# Mutating a helical minibinder against a Vibrio outer membrane barrel

A phenylalanine lies at the heart of this site, on a stretch of β-sheet where glycines leave room between larger, mostly hydrophobic side chains. The target is an outer membrane protein β-barrel domain-containing protein from the Vibrio harveyi group, and the sequence may cover just one domain. Every structure and binding outcome here comes from computational prediction, not measurement.

Target sequence: MLSKGTSEVGVQGNLDFDYADDYLFNFNGSYGFFVEDNWEIGGKLNMSLSDNVEQYQLGAFTEYNFSTGSQWVPYVGASAQYAYGEAWNNDASGFNFQMAGGIKYFIHPQVALSAEVNYSKATDDIYANGEGKAQDDKTQILFGTRFYF

Starting binder sequence: DERIRNARQTRSNVKILLSIVEEMYEEAKRNGESERVIKTLEFLIMYHTMEVVLFTIALIHLQ

Predicted structure:
């Protein structure tokens, strides 16, 4: 279902138990459209939530799939988002740029499971490390489901 | 349309999974499970809820 004219919706996420001595729920929702075979563009929304963190990112993404003739489909992607949020009663905002690589496994012609590694680099220190120190980048692993229609 | 039917079926299956995870969460709370178990179940509830929302949006678009 990676052909021109196909739409995609997706949900990705992880749970990070080592975010500034706290936990962090990470969620990503996306809606994309294949402008050419294997080539998708769309919009996405990210949410990062904990007792002390509430951050949202809204932006656009592009993704290219390397069809292999099998159920396994590697992909690469890039995106840009505006980020806004609050962490420990401090506001933060900025632009975030992300590079991603991953793999899709089609369990049905219209449904894939995904595993993705991505690297984000922002214009401001909108992230934190495991020790609670603010930083402008983050690497994460996301797992998800993609639906094609 | 087969795409609409499959999307409805997939959303229905996710709703069933969400119900199961919600039951697991309530049982885990009654049993006094660790905070990590409780947070993992909360994450799964939120994740599958978002899936239901996105499949609903897809269905609205298709119809």
């Amino acid at each position: 279902m990676l052909s021109k004219g196909t739409s995609e919706v997706g949900v990705q996420g992880n749970l990070d138990f080592d975010y500034a001595d706290d936990y962090l729920f990470n969620f990503n929702g996306s809606y994309g459209f294949f402008v050419e075979d294997n080539w998708e563009i769309g919009g996405k929304l990210n949410m990062s939530l904990s007792d002390n963190v509430e951050q949202y990112q809204l932006g656009a993404f592009t993704e290219y799939n390397f069809s292999t003739g099998s159920q396994w489909v590697p992909y690469v992607g890039a995106s840009a988002q505006y980020a806004y949020g609050e962490a420990w009663n401090n506001d933060a905002s900025g632009f975030n740029f992300q590079m991603a690589g991953g793999i899709k496994y089609f369990i049905h012609p219209q449904v894939a499971l995904s595993a993705e590694v991505n690297y984000s680099k922002a214009t401001d220190d909108i992230y934190a490390n495991g020790e609670g120190k603010a930083q402008d980048d983050k690497t994460q692993i996301l797992f998800g489901t993609r639906f094609y229609f | 349309d087969e795409r609409i039917r499959n999307a409805r079926q997939t959303r229905s299956n996710v709703k069933i999974l969400l119900s199961i995870v919600e039951e697991m969460y309530e049982e885990a709370k009654r049993n006094g499970e660790s905070e990590r178990v409780i947070k993992t179940l909360e994450f799964l509830i939120m994740y599958h809820t978002m899936e239901v929302v996105l499949f609903t949006i897809a269905l609205i678009h298709l119809q």

The 63-residue binder lays its second helix across the sheet, while its first helix reaches target Q110 and F147. Mutations are always in the binder. Each mutant is compared with the parent, the highest-scoring design up to that point.

## 1. Y47F

Binder Y47, in helix 2, touches target V11, Q12 and F27 and hydrogen-bonds to the backbone of V11 and T145. What happens without its hydroxyl?

Prediction: The mutant scores about level with the parent, which stays. F47 loses the hydrogen bonds, keeps the other contacts and adds target G144. The hydroxyl appears dispensable.

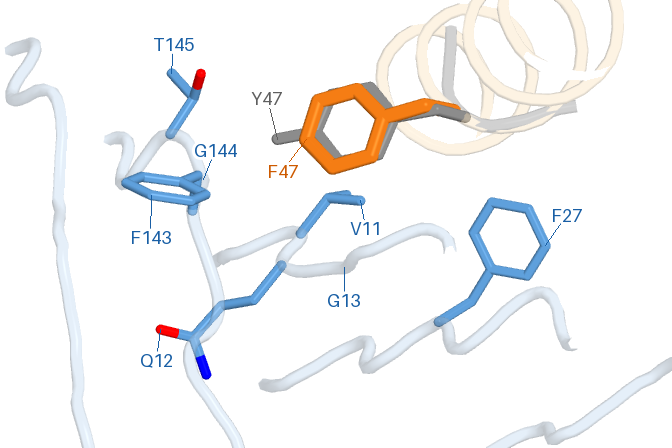
Y47F near target V11, F27 and T145, with the old side chain gray, the new one orange and target residues blue. The close-ups each come from a single predicted structure, whose polar contacts are dashed; the text goes by what most predictions agree on, which may be fewer bonds.

## 2. Y47K and L54I

Binder Y47 sits against target V11, Q12 and F27, and L54, two turns along, covers target G10 and V11. How do a flexible lysine and a β-branched isoleucine fare?

Prediction: This pair scores above the parent and takes its place. K47 lies along target Q12 and F27, while I54 meets V9 and V11. Lysine's long carbon chain may replace some of the ring's packing, but neither mutation can be credited alone.

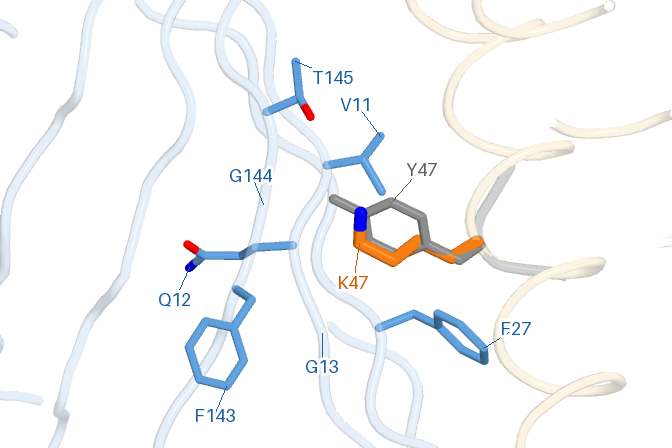
Y47K beside target V11, Q12 and F27.

## 3. E51A and F55G

In helix 2, binder E51 touches target V11, and F55 touches target V9 and F147. What if both are cut back?

Prediction: The score falls far below the parent's, and the model cannot place the binder reliably. Both mutations remove packing surface, and glycine also tends to destabilize a helix, so either could be responsible.

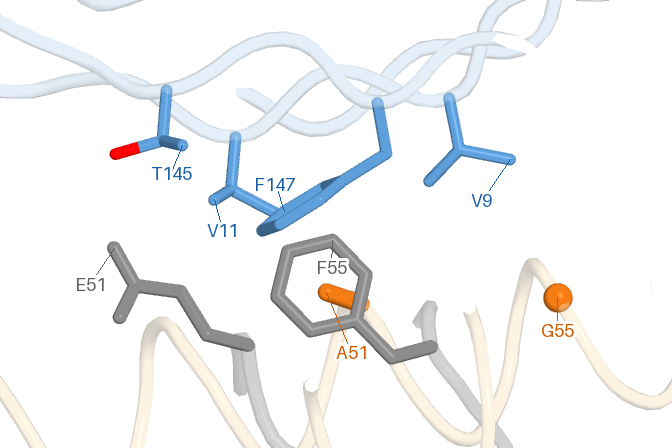
E51A and F55G near target V9, V11, T145 and F147.

## 4. A7V

Binder A7, in helix 1, rests against target F147. What does the bulkier valine do here?

Prediction: The mutant scores far below the parent and is dropped. V7 still touches target F147, so the contacts do not explain the loss. Crowding is possible, since binder F55 leans on the same ring in this parent.

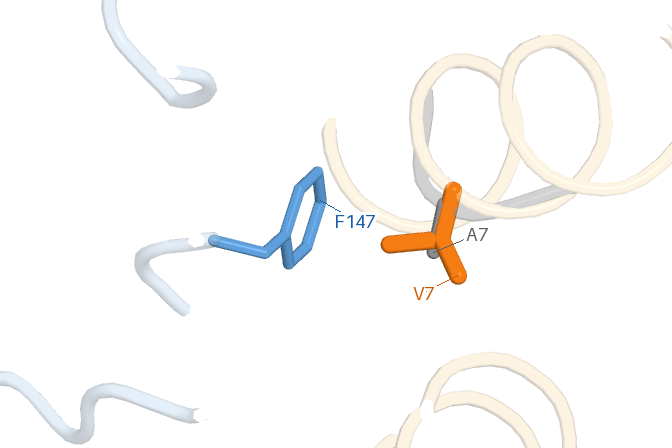
A7V beside target F147.

## 5. E51S and H61F

Binder E51 contacts target V11, while H61, near the end of helix 2, contacts target F149. How does a small polar residue at 51 combine with a nonpolar ring at 61?

Prediction: Together they score far below the parent, with no dependable binding position. Phenylalanine would seem a reasonable neighbor for target F149, so suspicion falls on shortening E51 again, though neither mutation is tested alone.

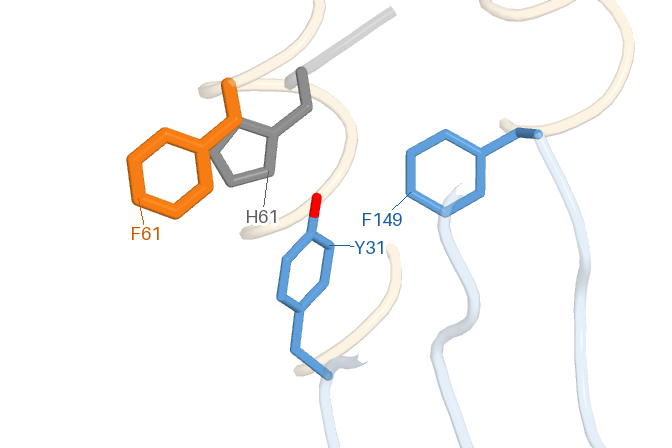
H61F near target Y31 and F149.

## 6. F43Q and E51Q

Binder F43, in helix 2, lies over target G13, N14 and L15, between F25 and F27. Binder E51 touches target V11. What follows when both become glutamine?

Prediction: The mutant lands far below the parent, and its placement is uncertain. Target G13 has no side chain, leaving a hollow that probably suits a flat ring better than a polar amide. Losing the charge at 51 may also contribute.

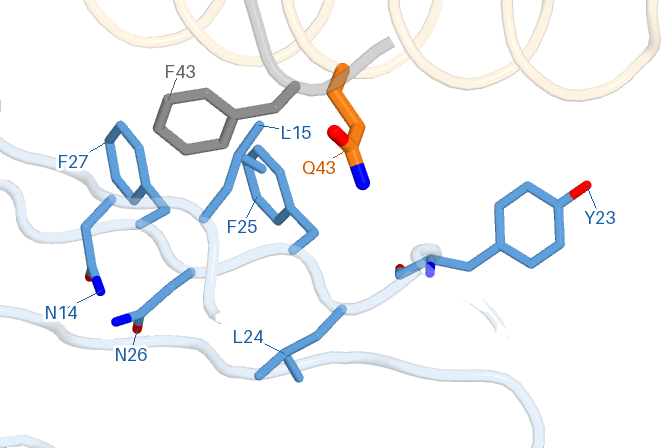
F43Q near target N14, L15, F25 and F27.

## 7. R3Y and K39I

Binder R3, in helix 1, only grazes target Q110, F147 and F149. K39, in helix 2, lies against target F17, Y23 and F25 and hydrogen-bonds to Y23. What comes of exchanging both for uncharged residues?

Prediction: The result scores below the parent. Y3 touches target M1 and Q110. I39 keeps the aromatic neighbors and adds target L15, but cannot form the hydrogen bond. That bond or the lost charges may matter more than the added hydrophobic contact.

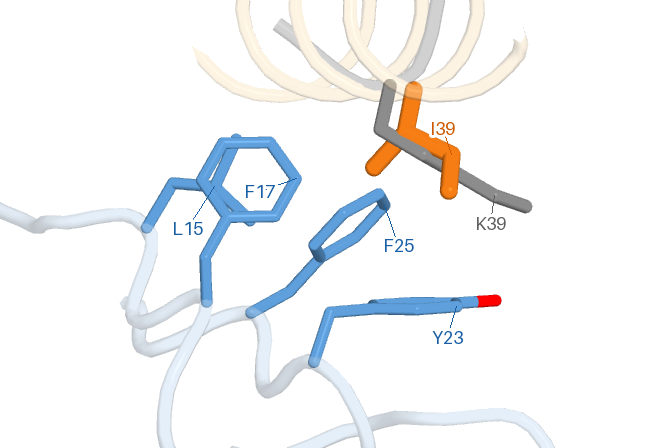
K39I among target L15, F17, Y23 and F25.

## 8. F43Y and K47I

Binder F43 covers target G13 to L15 and meets F25 and F27, while K47 touches target Q12 and F27. What is the effect of adding a hydroxyl at 43 and placing isoleucine at 47?

Prediction: This mutant scores below the parent. Y43 keeps its neighbors and hydrogen-bonds to the backbone of target G13 and N14. I47 touches target V11 and F27, and binder N6 loses target H108. Burying a hydroxyl or removing the lysine may cost more than the new bonds return.

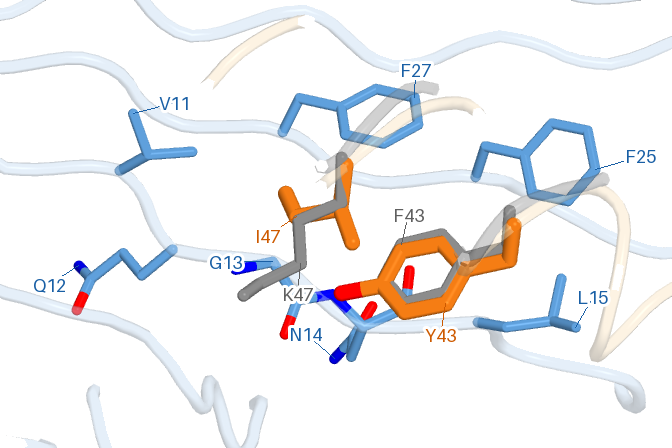
F43Y and K47I near target V11, G13, N14 and F27.

## 9. F43Y and E51A

Binder F43 sits over target G13, and E51 lies against target V11. How does tyrosine at 43 fare when paired with alanine at 51?

Prediction: The pair scores far below the parent, and no trustworthy complex emerges. Y43 still allowed a defined interface in mutant 8, which points toward E51A. Every mutant lacking E51 has dropped sharply, though always alongside another mutation, and its modest contact with target V11 does not explain why.

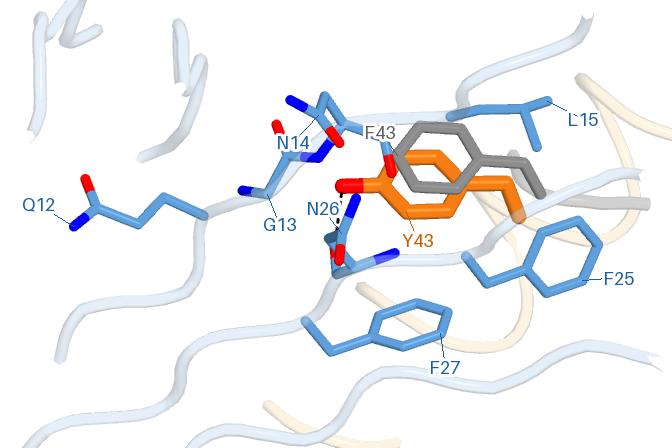
F43Y near target G13, N14, L15 and F27.

## 10. V52I

Binder V52, in helix 2, has no lasting contact with the target. Does a slightly larger side chain matter there?

Prediction: The score is essentially unchanged, and the parent stays. I52 also remains off the interface, which probably explains the tolerance, although binder K47 loses touch with target F27.

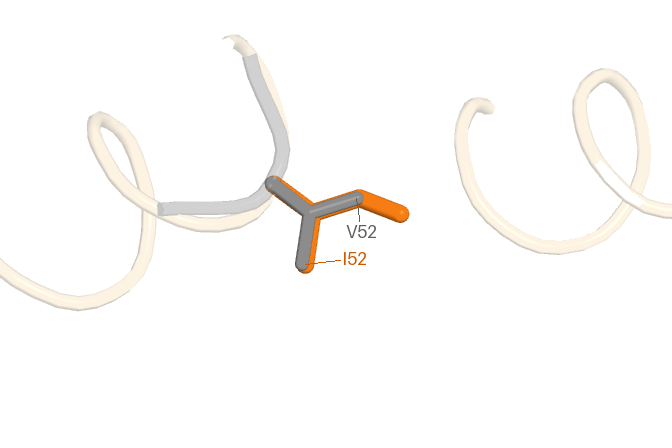
V52I, with no target residue close enough to be drawn.

## 11. K47E

Binder K47 runs alongside target Q12 and F27. What does reversing its charge do?

Prediction: Glutamate scores below lysine and is not kept. E47 merely brushes target V11, Q12, G13, F27, F143 and G144. Its shorter chain offers less nonpolar surface, and a carboxylate is probably ill suited to this largely hydrophobic patch.

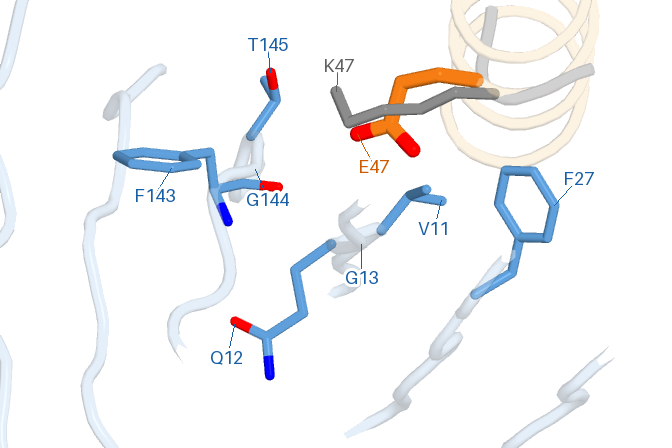
K47E near target V11, Q12, F27 and G144.

## 12. N6D and R36I

Binder N6, in helix 1, touches target H108 and hydrogen-bonds to Q110. R36, early in helix 2, rests on target F17. What happens with aspartate at 6 and isoleucine at 36?

Prediction: The combination scores far below the parent, leaving the binding position unresolved. Both mutations alter polar side chains that reach target loops, and both make the binder more negative. Their effects cannot be separated.

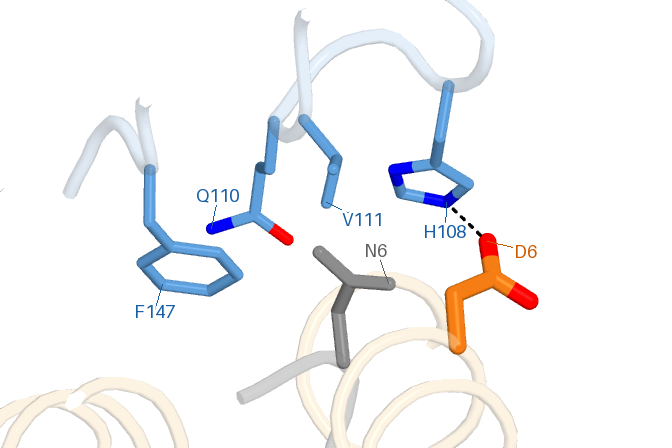
N6D near target H108, Q110 and F147.

## 13. E35D and F55L

Binder E35, in helix 2, makes no steady contact, while F55 touches target V9 and F147. How do two smaller residues of similar character perform?

Prediction: The mutant scores above the parent and becomes the new one. D35 stays clear of the target, and L55 keeps target F147. Binder V14 now reaches F147 too, and K47 gains target V11 and G144. Meanwhile, binder N6, A7 and I54 lose target H108, F147 and V11, respectively. The smaller leucine may let the helices resettle, though D35 could contribute.

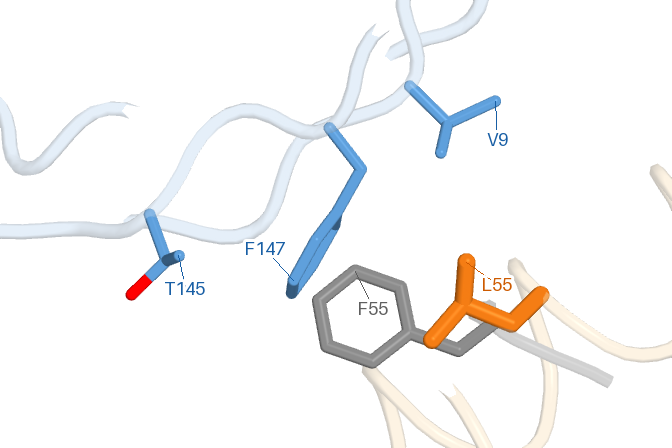
F55L near target V9, T145 and F147.

## 14. A7V

In the current parent, binder A7 has no consistent partner on the target. What does valine do in this setting?

Prediction: Valine now scores above alanine and is carried forward. V7 reaches target F149, whereas in mutant 4 it met F147. The parents differ only by E35D and F55L, which apparently reposition helix 1 so that the extra bulk becomes useful. A mutation's value can depend on the rest of the sequence.

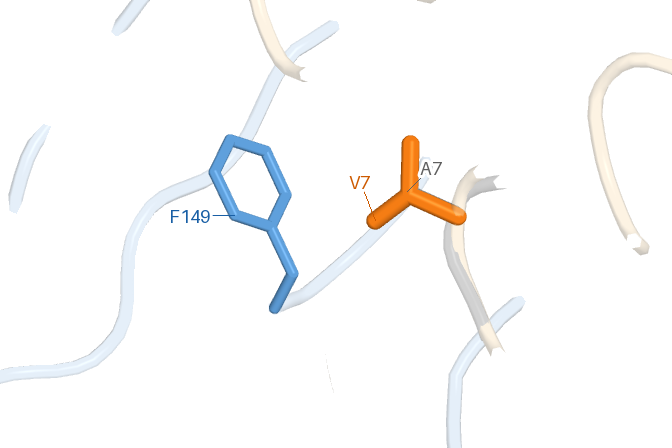
A7V beside target F149.

## 15. I54L

Binder I54 touches target V9, G29 and S30. What happens when the original leucine returns?

Prediction: The reversion scores above the parent and replaces it. L54 contacts target V9 and G29. Binder L55 gains target V9 and A58 gains Y31, while N6 loses its hydrogen bond to Q110. Leucine branches farther from the backbone and may seat the helix better. This hints that Y47K drove the gain in mutant 2, though the background has changed.

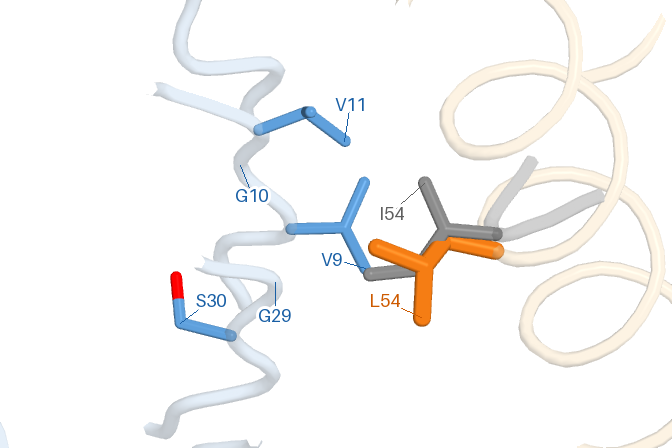
I54L near target V9, G29 and S30.

## 16. N6D and L54I

Binder N6 touches target Q110, and L54 covers target V9 and G29. How does aspartate at 6 combine with isoleucine at 54?

Prediction: The score slips below the parent's. D6 hydrogen-bonds to target Q110, and binder K39 to Y23. I54 meets target V9 and S30, but the contacts of binder L55 with V9 and A58 with Y31 disappear. This reverses the packing gains of mutant 15, so isoleucine is the likelier cause.

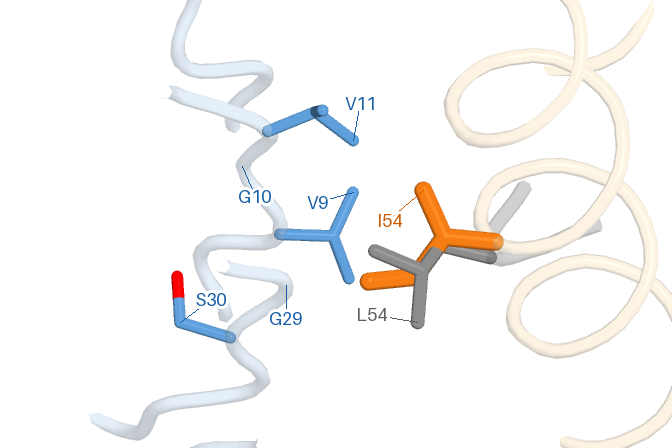
L54I near target V9, G29 and S30.

## 17. D35F and L54F

Binder D35 has no regular target contact, and L54 lies over target V9 and G29. What does an aromatic ring at each position bring?

Prediction: The mutant scores on a par with the parent, which is retained. F35 reaches target Y23 and F54 touches V9, G29 and S30, while binder L55 loses V9. The space over target G29 seems to accept a ring, though gains and losses may cancel.

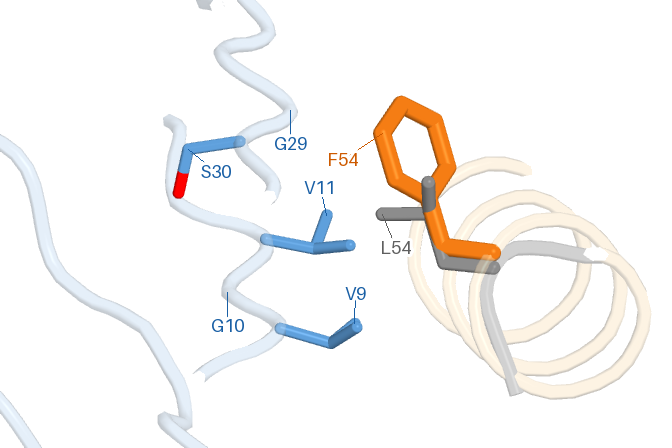
L54F near target V9, G29 and S30.

## The final design

Mutant 15 is the best overall. It carries A7V, E35D, Y47K and F55L, scores far above the starting binder and has a confidently predicted interface.

Final binder sequence: DERIRNVRQTRSNVKILLSIVEEMYEEAKRNGESDRVIKTLEFLIMKHTMEVVLLTIALIHLQ

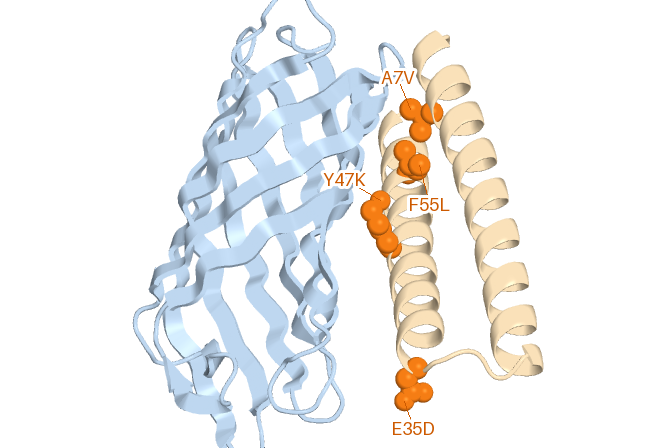
The final complex, with the target pale blue, the binder pale orange and side chains that differ from the start as orange spheres.

## What this target wants from a binder

The predictions favor a largely hydrophobic stripe along helix 2. Binder F43 fills the space over target G13, with M46 and M50 against target F27. Position 47 does well with lysine, whose chain lies on target V11 and G144 and which hydrogen-bonds to T145 in the final model. Glutamate at 51, beside target V11 and F147, appears worth keeping, although it was never mutated alone.

Farther along, the models favor leucine at 54 and 55, near target V9. Binder V7, A58 and L62 gather around target F149, with valine at 7 helping only once D35 and L55 are present. At the other end, long positive side chains seem to suit the target's loops: binder K39 lies against Y23, and R36 forms a salt bridge with D18.

The predictions argue against glutamate at 47 and, in the later background, isoleucine at 54. Evidence from paired mutations also cautions against replacing E51, putting glutamine or tyrosine at 43, glycine at 55, or isoleucine at 36 or 39. Extra hydrogen bonds alone do not ensure stronger predicted binding on this surface.